Biochemist: The target is a LexA family protein from Mitsuokella: MISGKFFALRVCGHSMEPRIQEGDVVIVRRQNYVENGEIAIVLIDGEEATAKEVKESADGITLIGHNTAVYTPHFYSAQEVKNLPVQIIGRVVQSIRKF

The starting binder is an antibody Fv: VH: EVQLVESGGGLVQPGGSLRLSCAASGFTLGDYYMHWVRQAPGKGLEWVASILPLAELISYADSVKGRFTISADTSKNTAYLQMNSLRAEDTAVYYCARKPLPKVDYSDSITGLDYWGQGTLVTVSS VL: DIQMTQSPSSLSASVGDRVTITCRASQSIRKYLAWYQQKPGKAPKLLIYSASTLQSGVPSRFSGSRSGTDFTLTISSLQPEDFATYYCQQSYRPPPLTFGQGTKVEIK

Predicted starting complex, target first:
């Protein structure tokens, strides 16, 4: 369910460990931007959504995982952001983990 | 095996109230979207309300806002629909259904309503 | 809000026929459309999600496809148990969950 400004996703994979672990549920505020250092849901090439820390500059966008053993930071140039495209679709505002 | 069982339907006068229950078994209700979908006699399917209990994300169809309240009791693995100020146009079979959460980094993660209950009839008439 | 328009509203067919039902979204929902089958007196049953992915346990004679905002459910060889009403539903942006008005498939 998405209630206007928010939606929820289940985390698959390990790129944001230890802070966000596989099986966690993230609550996402629907918006097309984040501040540097915030965690975004990013849609790449219109097909797959990924949860990453975002660092924006005039030259492009860098997606940063919190588990560098699994994910090396990936830079997308301003041209790639436009052409793939690379789209921020929300900001992660909460993670929920059941033990 | 996953099951959903609705209960609480019946005959009620306009302006009256009913509380529907959706008892879940075979899964933990709290981290699935739970939906109420109704079907008036001879008509199509109409979404009514949704809850994700884990995050308390709740939404309603415009036709029921202010009159219906969706809730869940995770200790009883049960979702509820409190229906107040009932009108004749609320007459329908009410289904509960579940939807898995979409996943990040996983294709084809957005599914449909994969399990439904049998439905419970609500009749609102004088 | 996203509107889902199904066509036809009903059709008559014989066992063995190829049956096609269409559903159009009023705006892009990408591939995120589900199809349901409902028999009289029963709850709907999920057949297909993400436009073309069969739900577990659904016979392979059912298939789905997408062209832009137009979606198609096909039954390649209609069986007696397939006489039912079929609904599409957008799964892209709830709320609201939006269903098509239904297509009744009847015996000829």
């Amino acid at each position: 369910m998405i209630s206007g400004k928010f939606f929820a996703l289940r985390v698959c994979g390990h790129s944001m460990e230890p802070r966000i672990q596989e099986g966690d549920v993230v609550i996402v505020r629907r918006q097309n931007y984040v501040e540097n250092g915030e965690i975004a849901i990013v849609l790449i090439d219109g097909e797959e959504a990924t949860a990453k820390e975002v660092k924006e500059s005039a030259d492009g966008i860098t997606l940063i995982g919190h588990n560098t053993a699994v994910y090396t930071p990936h830079f997308y140039s301003a041209q790639e952001v436009k052409n793939l495209p690379v789209q921020i679709i929300g900001r992660v505002v909460q993670s929920i983990r059941k033990f | 095996e996953v099951q959903l069982v609705e209960s609480g339907g019946g005959l009620v006068q306009p302006g009256g109230s009913l509380r529907l229950s959706c008892a879940a078994s075979g899964f933990t209700l709290g981290d699935y979207y739970m939906h109420w979908v109704r079907q008036a006699p001879g008509k199509g399917l109409e979404w009514v309300a949704s809850i994700l209990p884990l995050a308390e994300l709740i939404s309603y169809a415009d036709s029921v806002k202010g009159r219906f309240t969706i809730s869940a009791d995770t200790s009883k693995n049960t979702a509820y629909l409190q229906m107040n100020s009932l009108r004749a146009e609320d007459t329908a079979v009410y289904y509960c259904a579940r939807k898995p959460l979409p996943k990040v980094d996983y294709s084809d993660s957005i599914t449909g309503l994969d399990y439904w209950g049998q439905g419970t009839l609500v009749t609102v008439s004088s | 809000d996203i509107q889902m328009t199904q066509s036809p509203s009903s059709l008559s067919a014989s066992v063995g026929d190829r049956v096609t039902i269409t559903c159009r979204a009023s705006q892009s929902i990408r591939k995120y459309l589900a199809w349901y089958q409902q028999k009289p007196g029963k709850a709907p049953k999920l057949l297909i999600y993400s436009a073309s992915t069969l739900q577990s346990g659904v016979p392979s004679r059912f298939s789905g496809s997408r062209s832009g905002t137009d979606f198609t459910l096909t039954i390649s060889s209609l069986q007696p148990e397939d006489f039912a009403t079929y609904y599409c539903q957008q799964s892209y942006r709830p709320p609201p969950l939006t269903f098509g008005q239904g297509t009744k498939v009847e015996i000829k």

Where do they meet?

Structural biologist: Mostly along target strands, including K5 to V11, V25, I27 and E47 to K52. The third loop of the heavy chain (HC) pairs with the backbone of target R10, while the light chain (LC) lies near target R30 and G46. Numbering is sequential along each chain. All structures and binding effects here are computed from modelled interfaces, not measured.

Biochemist: Call the best design so far the parent. What does HC Y33D+L101S do?

Structural biologist: It gives a large predicted loss. HC Y33 hydrogen-bonds to the backbone of target A8, and HC L101 rests against target R10 and V25. The mutant cannot be placed reliably. Shorter, polar side chains probably give up these contacts, but their effects aren't separated.

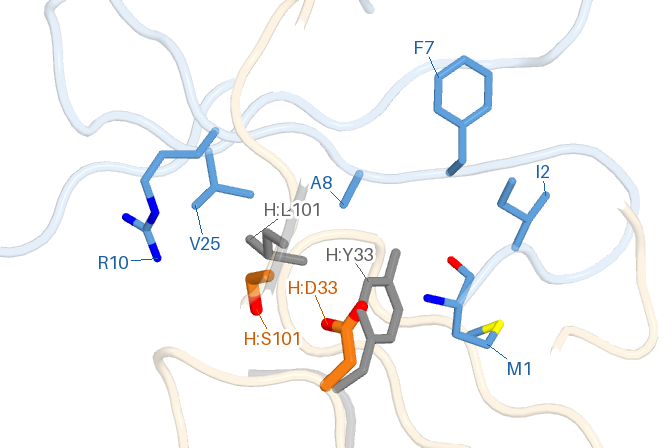
HC Y33D+L101S overlaid on the parent's pose, with old side chains gray, new ones orange and target residues, including A8, R10 and V25, blue. Each close-up shows one of several predicted models, with close polar atoms joined by dashes; some don't hold up in repeat predictions, and the text doesn't count them.

Biochemist: And HC Y33Q+V104A?

Structural biologist: That comes out far behind in the prediction, with no dependable pose. HC V104 nestles against target L9 and V11 while bonding to R10, backbone to backbone. Alanine would offer less nonpolar surface, though losing the tyrosine could matter as much.

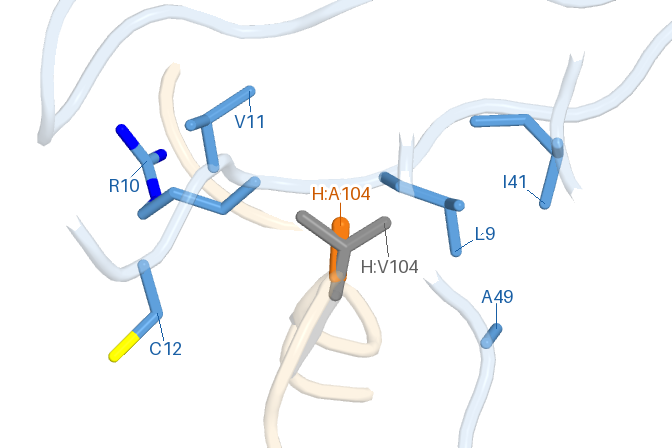
HC V104A beside target L9, R10 and V11.

Biochemist: What about HC S59A+L101I?

Structural biologist: This is expected to help, and becomes the parent. HC I101 keeps target R10 and V25 and adds A8 and L9, suggesting that its branching fits the strand better, although the substitution isn't isolated. HC A59 has no steady contact, and target S3 loses both its brush with the serine and its bond to HC I58. HC D31 switches its salt bridge from target R10 to K98.

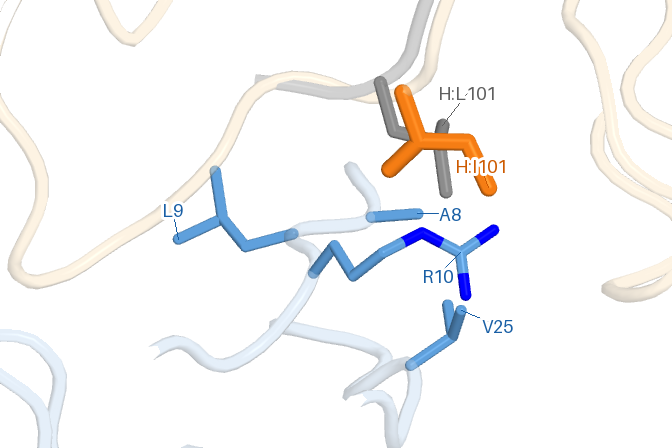
HC L101I among target A8, L9, R10 and V25.

Biochemist: How does HC L57I+I101R fare?

Structural biologist: It is expected to hurt badly, and its placement is uncertain. HC L57 lies against target M1, F6 and F7, a fit that different branching might disturb. Arginine also brings length and positive charge beside target R10, where repulsion is plausible.

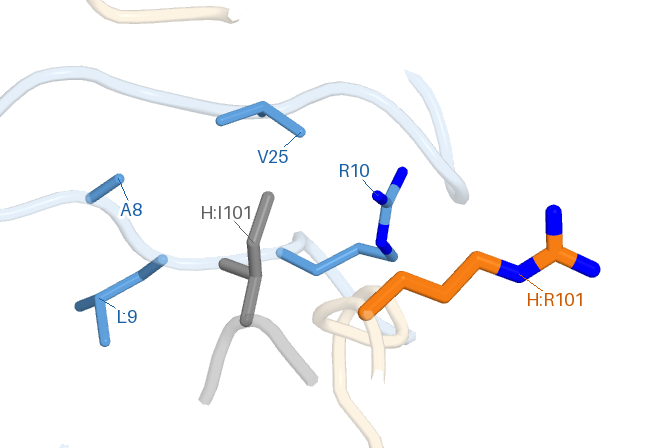
HC I101R overlaid on the parent's pose, near target A8, L9, R10 and V25.

Biochemist: HC Y33F + LC P94I?

Structural biologist: A predicted loss. Without the hydroxyl, HC F33 loses the hydrogen bond to target A8, and contact with M1 goes too. LC P94 meets target M1 and bonds through its backbone to target R30, whereas isoleucine only grazes that arginine. Either change could be responsible.

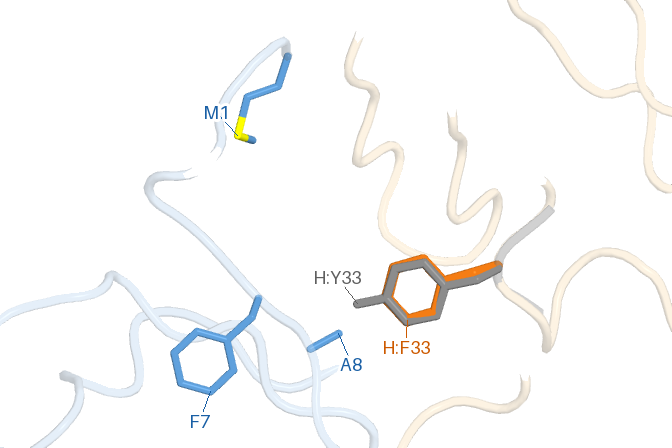
HC Y33F with target M1, F7 and A8.

Biochemist: What happens with HC L54F+A59S?

Structural biologist: It comes out behind in the prediction. HC F54 retains target V25 and I96 and adds K98, while neither residue at HC 59 makes steady contact. The contacts don't explain this result.

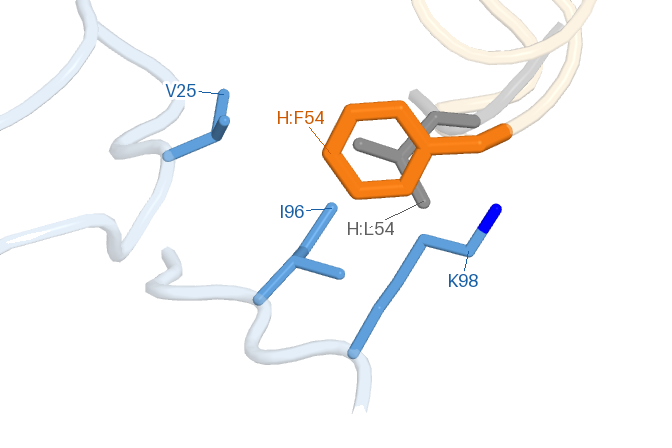
HC L54F beside target V25, I96 and K98.

Biochemist: And HC L57V + LC R30K?

Structural biologist: The predicted loss is large, with no trustworthy pose. Valine may fall short of target F6 and F7, and lysine may not reproduce the contact of LC R30 with target L43. Both mutants altering HC L57 fare poorly, but each carries another substitution.

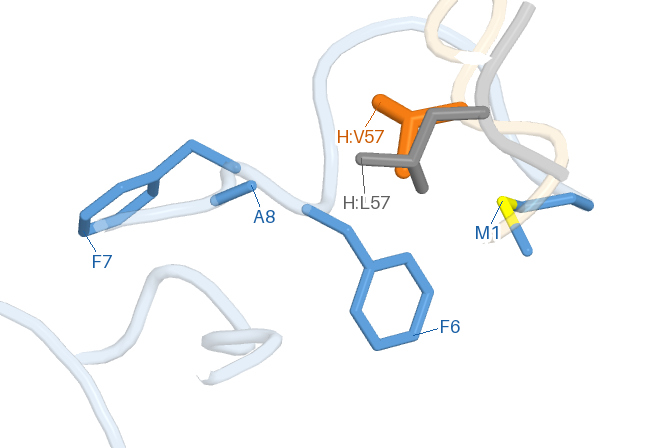
HC L57V near target M1, F6 and F7.

Biochemist: What of HC D31N+L54I?

Structural biologist: That pair is expected to hurt. Neutral HC N31 loses the salt bridge to target K98, and HC I54 touches target I96 and K98 but leaves V25. Both lost contacts could contribute.

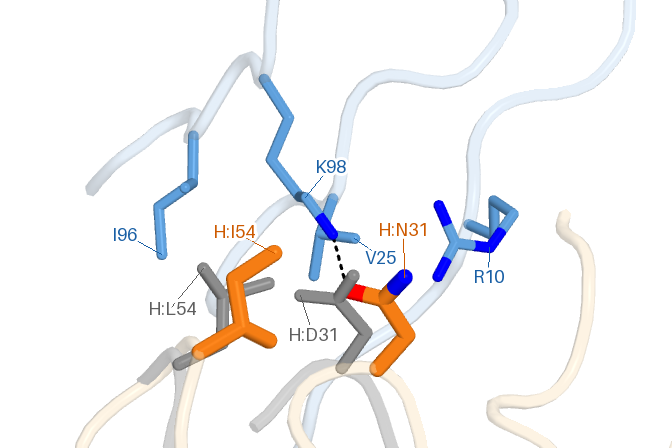
HC D31N+L54I with target R10, V25, I96 and K98.

Biochemist: HC A59K+V104Q?

Structural biologist: This mutant falls behind in the prediction. HC K59 merely brushes target F6. HC Q104 stays along target L9 to C12 but lacks valine's contacts with A49 and T50, and neighboring HC D105 loses its hydrogen bonds to those same residues. Perhaps the longer, polar side chain unsettles the loop.

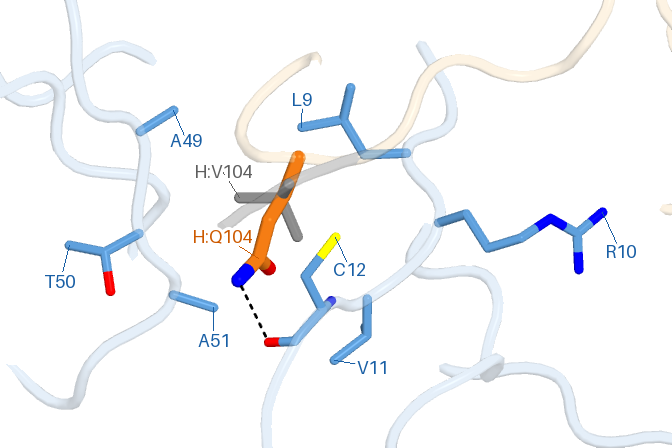
HC V104Q among target L9, V11, C12, A49 and T50.

Biochemist: What does HC T28Y do alone?

Structural biologist: The prediction is essentially unchanged, so the parent stays. Both side chains only skim target K98, suggesting that the ring finds little to engage.

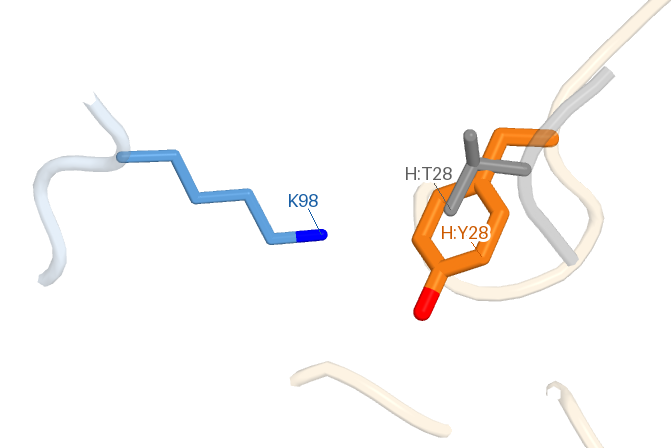
HC T28Y near target K98.

Biochemist: And HC I101E?

Structural biologist: A large predicted loss, from this substitution alone, and no reliable placement. Glutamate might seem a partner for target R10, but isoleucine also touches nonpolar A8, L9 and V25 there. A need for hydrophobic bulk would fit this and the serine and arginine mutants.

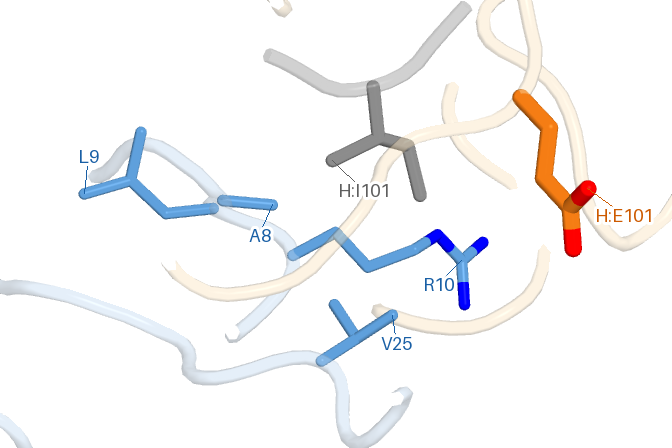
HC I101E overlaid on the parent's pose, beside target A8, L9, R10 and V25.

Biochemist: How about HC L54E?

Structural biologist: It is expected to hurt. Glutamate lies against target I96 and K98 without forming a salt bridge, and gives up V25. Leucine seems better suited to this largely nonpolar patch.

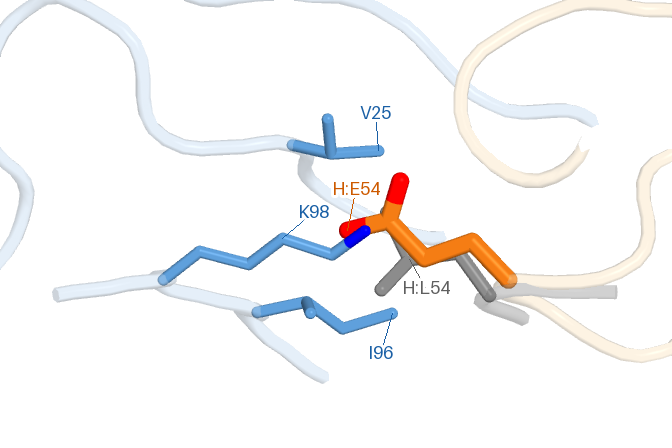
HC L54E with target V25, I96 and K98.

Biochemist: HC K103T + LC P95D?

Structural biologist: That comes out ahead in the prediction and becomes the parent. LC D95 trades proline's contact with target G4 for a salt bridge to target R30, against which LC R93 now also rests. HC T103 touches target C12 more lightly than lysine does, and HC D105 loses its backbone bond to target A49 and its packing with T50. The new charge pair may outweigh these losses, though neither substitution is isolated.

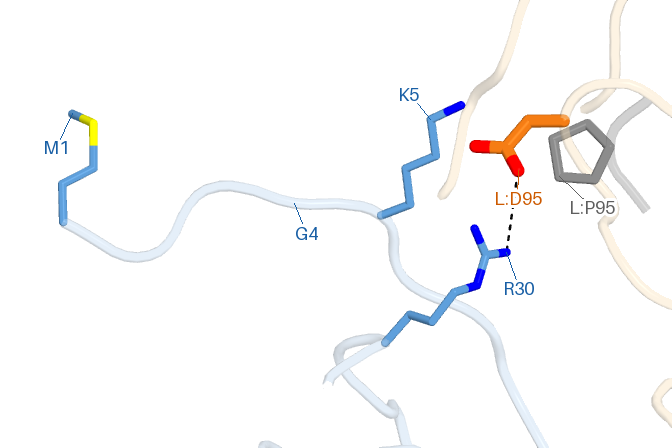
LC P95D near target G4, K5 and R30.

Biochemist: What about HC T103F+V104P?

Structural biologist: It is expected to hurt greatly, and no convincing pose emerges. Proline lacks the amide hydrogen used in strand pairing, so it could disrupt the backbone pairing of HC 104 with target R10. Phenylalanine might also crowd target L9, R10 and C12, which threonine just reaches.

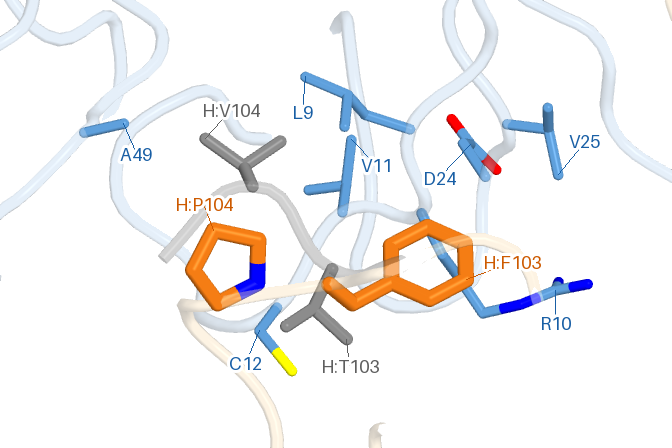
HC T103F+V104P overlaid on the parent's pose, along target L9 to C12.

Biochemist: And HC I110T?

Structural biologist: A predicted gain, and it is kept. Neither residue contacts the target steadily, yet HC V104 gains a backbone bond to target C12 and contact with A49, and HC D105 recovers its backbone bond to target A49. The effect is presumably indirect, through the loop's shape.

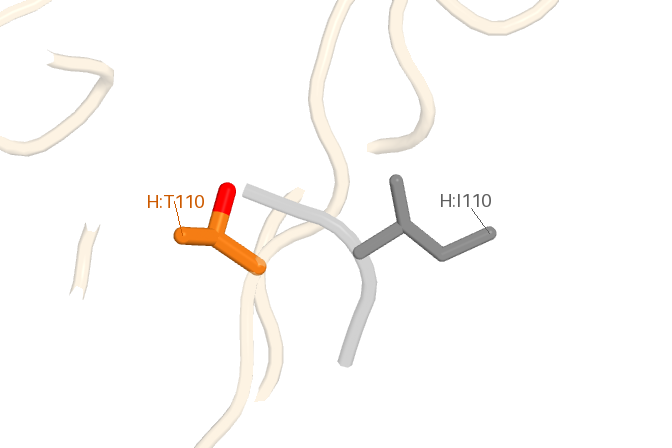
HC I110T, with no target residue close enough to draw.

Biochemist: Which design is best overall?

Structural biologist: The one carrying HC S59A+L101I+K103T+I110T and LC P95D. It comes out far ahead of the start in the prediction, with a confidently modelled interface: VH: EVQLVESGGGLVQPGGSLRLSCAASGFTLGDYYMHWVRQAPGKGLEWVASILPLAELIAYADSVKGRFTISADTSKNTAYLQMNSLRAEDTAVYYCARKPIPTVDYSDSTTGLDYWGQGTLVTVSS VL: DIQMTQSPSSLSASVGDRVTITCRASQSIRKYLAWYQQKPGKAPKLLIYSASTLQSGVPSRFSGSRSGTDFTLTISSLQPEDFATYYCQQSYRPDPLTFGQGTKVEIK

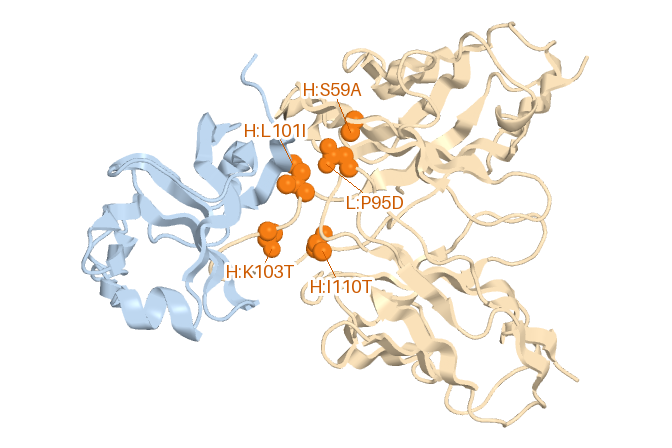
The final complex, with the target pale blue, the binder pale orange and substituted side chains as orange spheres.

Biochemist: So what does this target want from a binder?

Structural biologist: The predictions favor a loop, HC 102 to 106, whose backbone pairs with target R10, C12 and A49, supported by branched hydrophobic side chains: isoleucine at HC 101 and valine at HC 104. Threonine is preferred to isoleucine at HC 110, away from the target.

Around that core, they favor tyrosine at HC 33 for target A8, leucine at HC 54 for target V25 and I96, and leucine at HC 57 for target F6 and F7. Aspartates at HC 31 and LC 95 meet target K98 and R30. Several of these preferences rest on paired substitutions.

The clearest thing to avoid is glutamate at HC 101 or 54, however inviting the nearby positive charge. Less directly, the predictions argue against other polar residues at HC 101, removing the HC Y33 hydroxyl, and alanine, glutamine or proline at HC 104.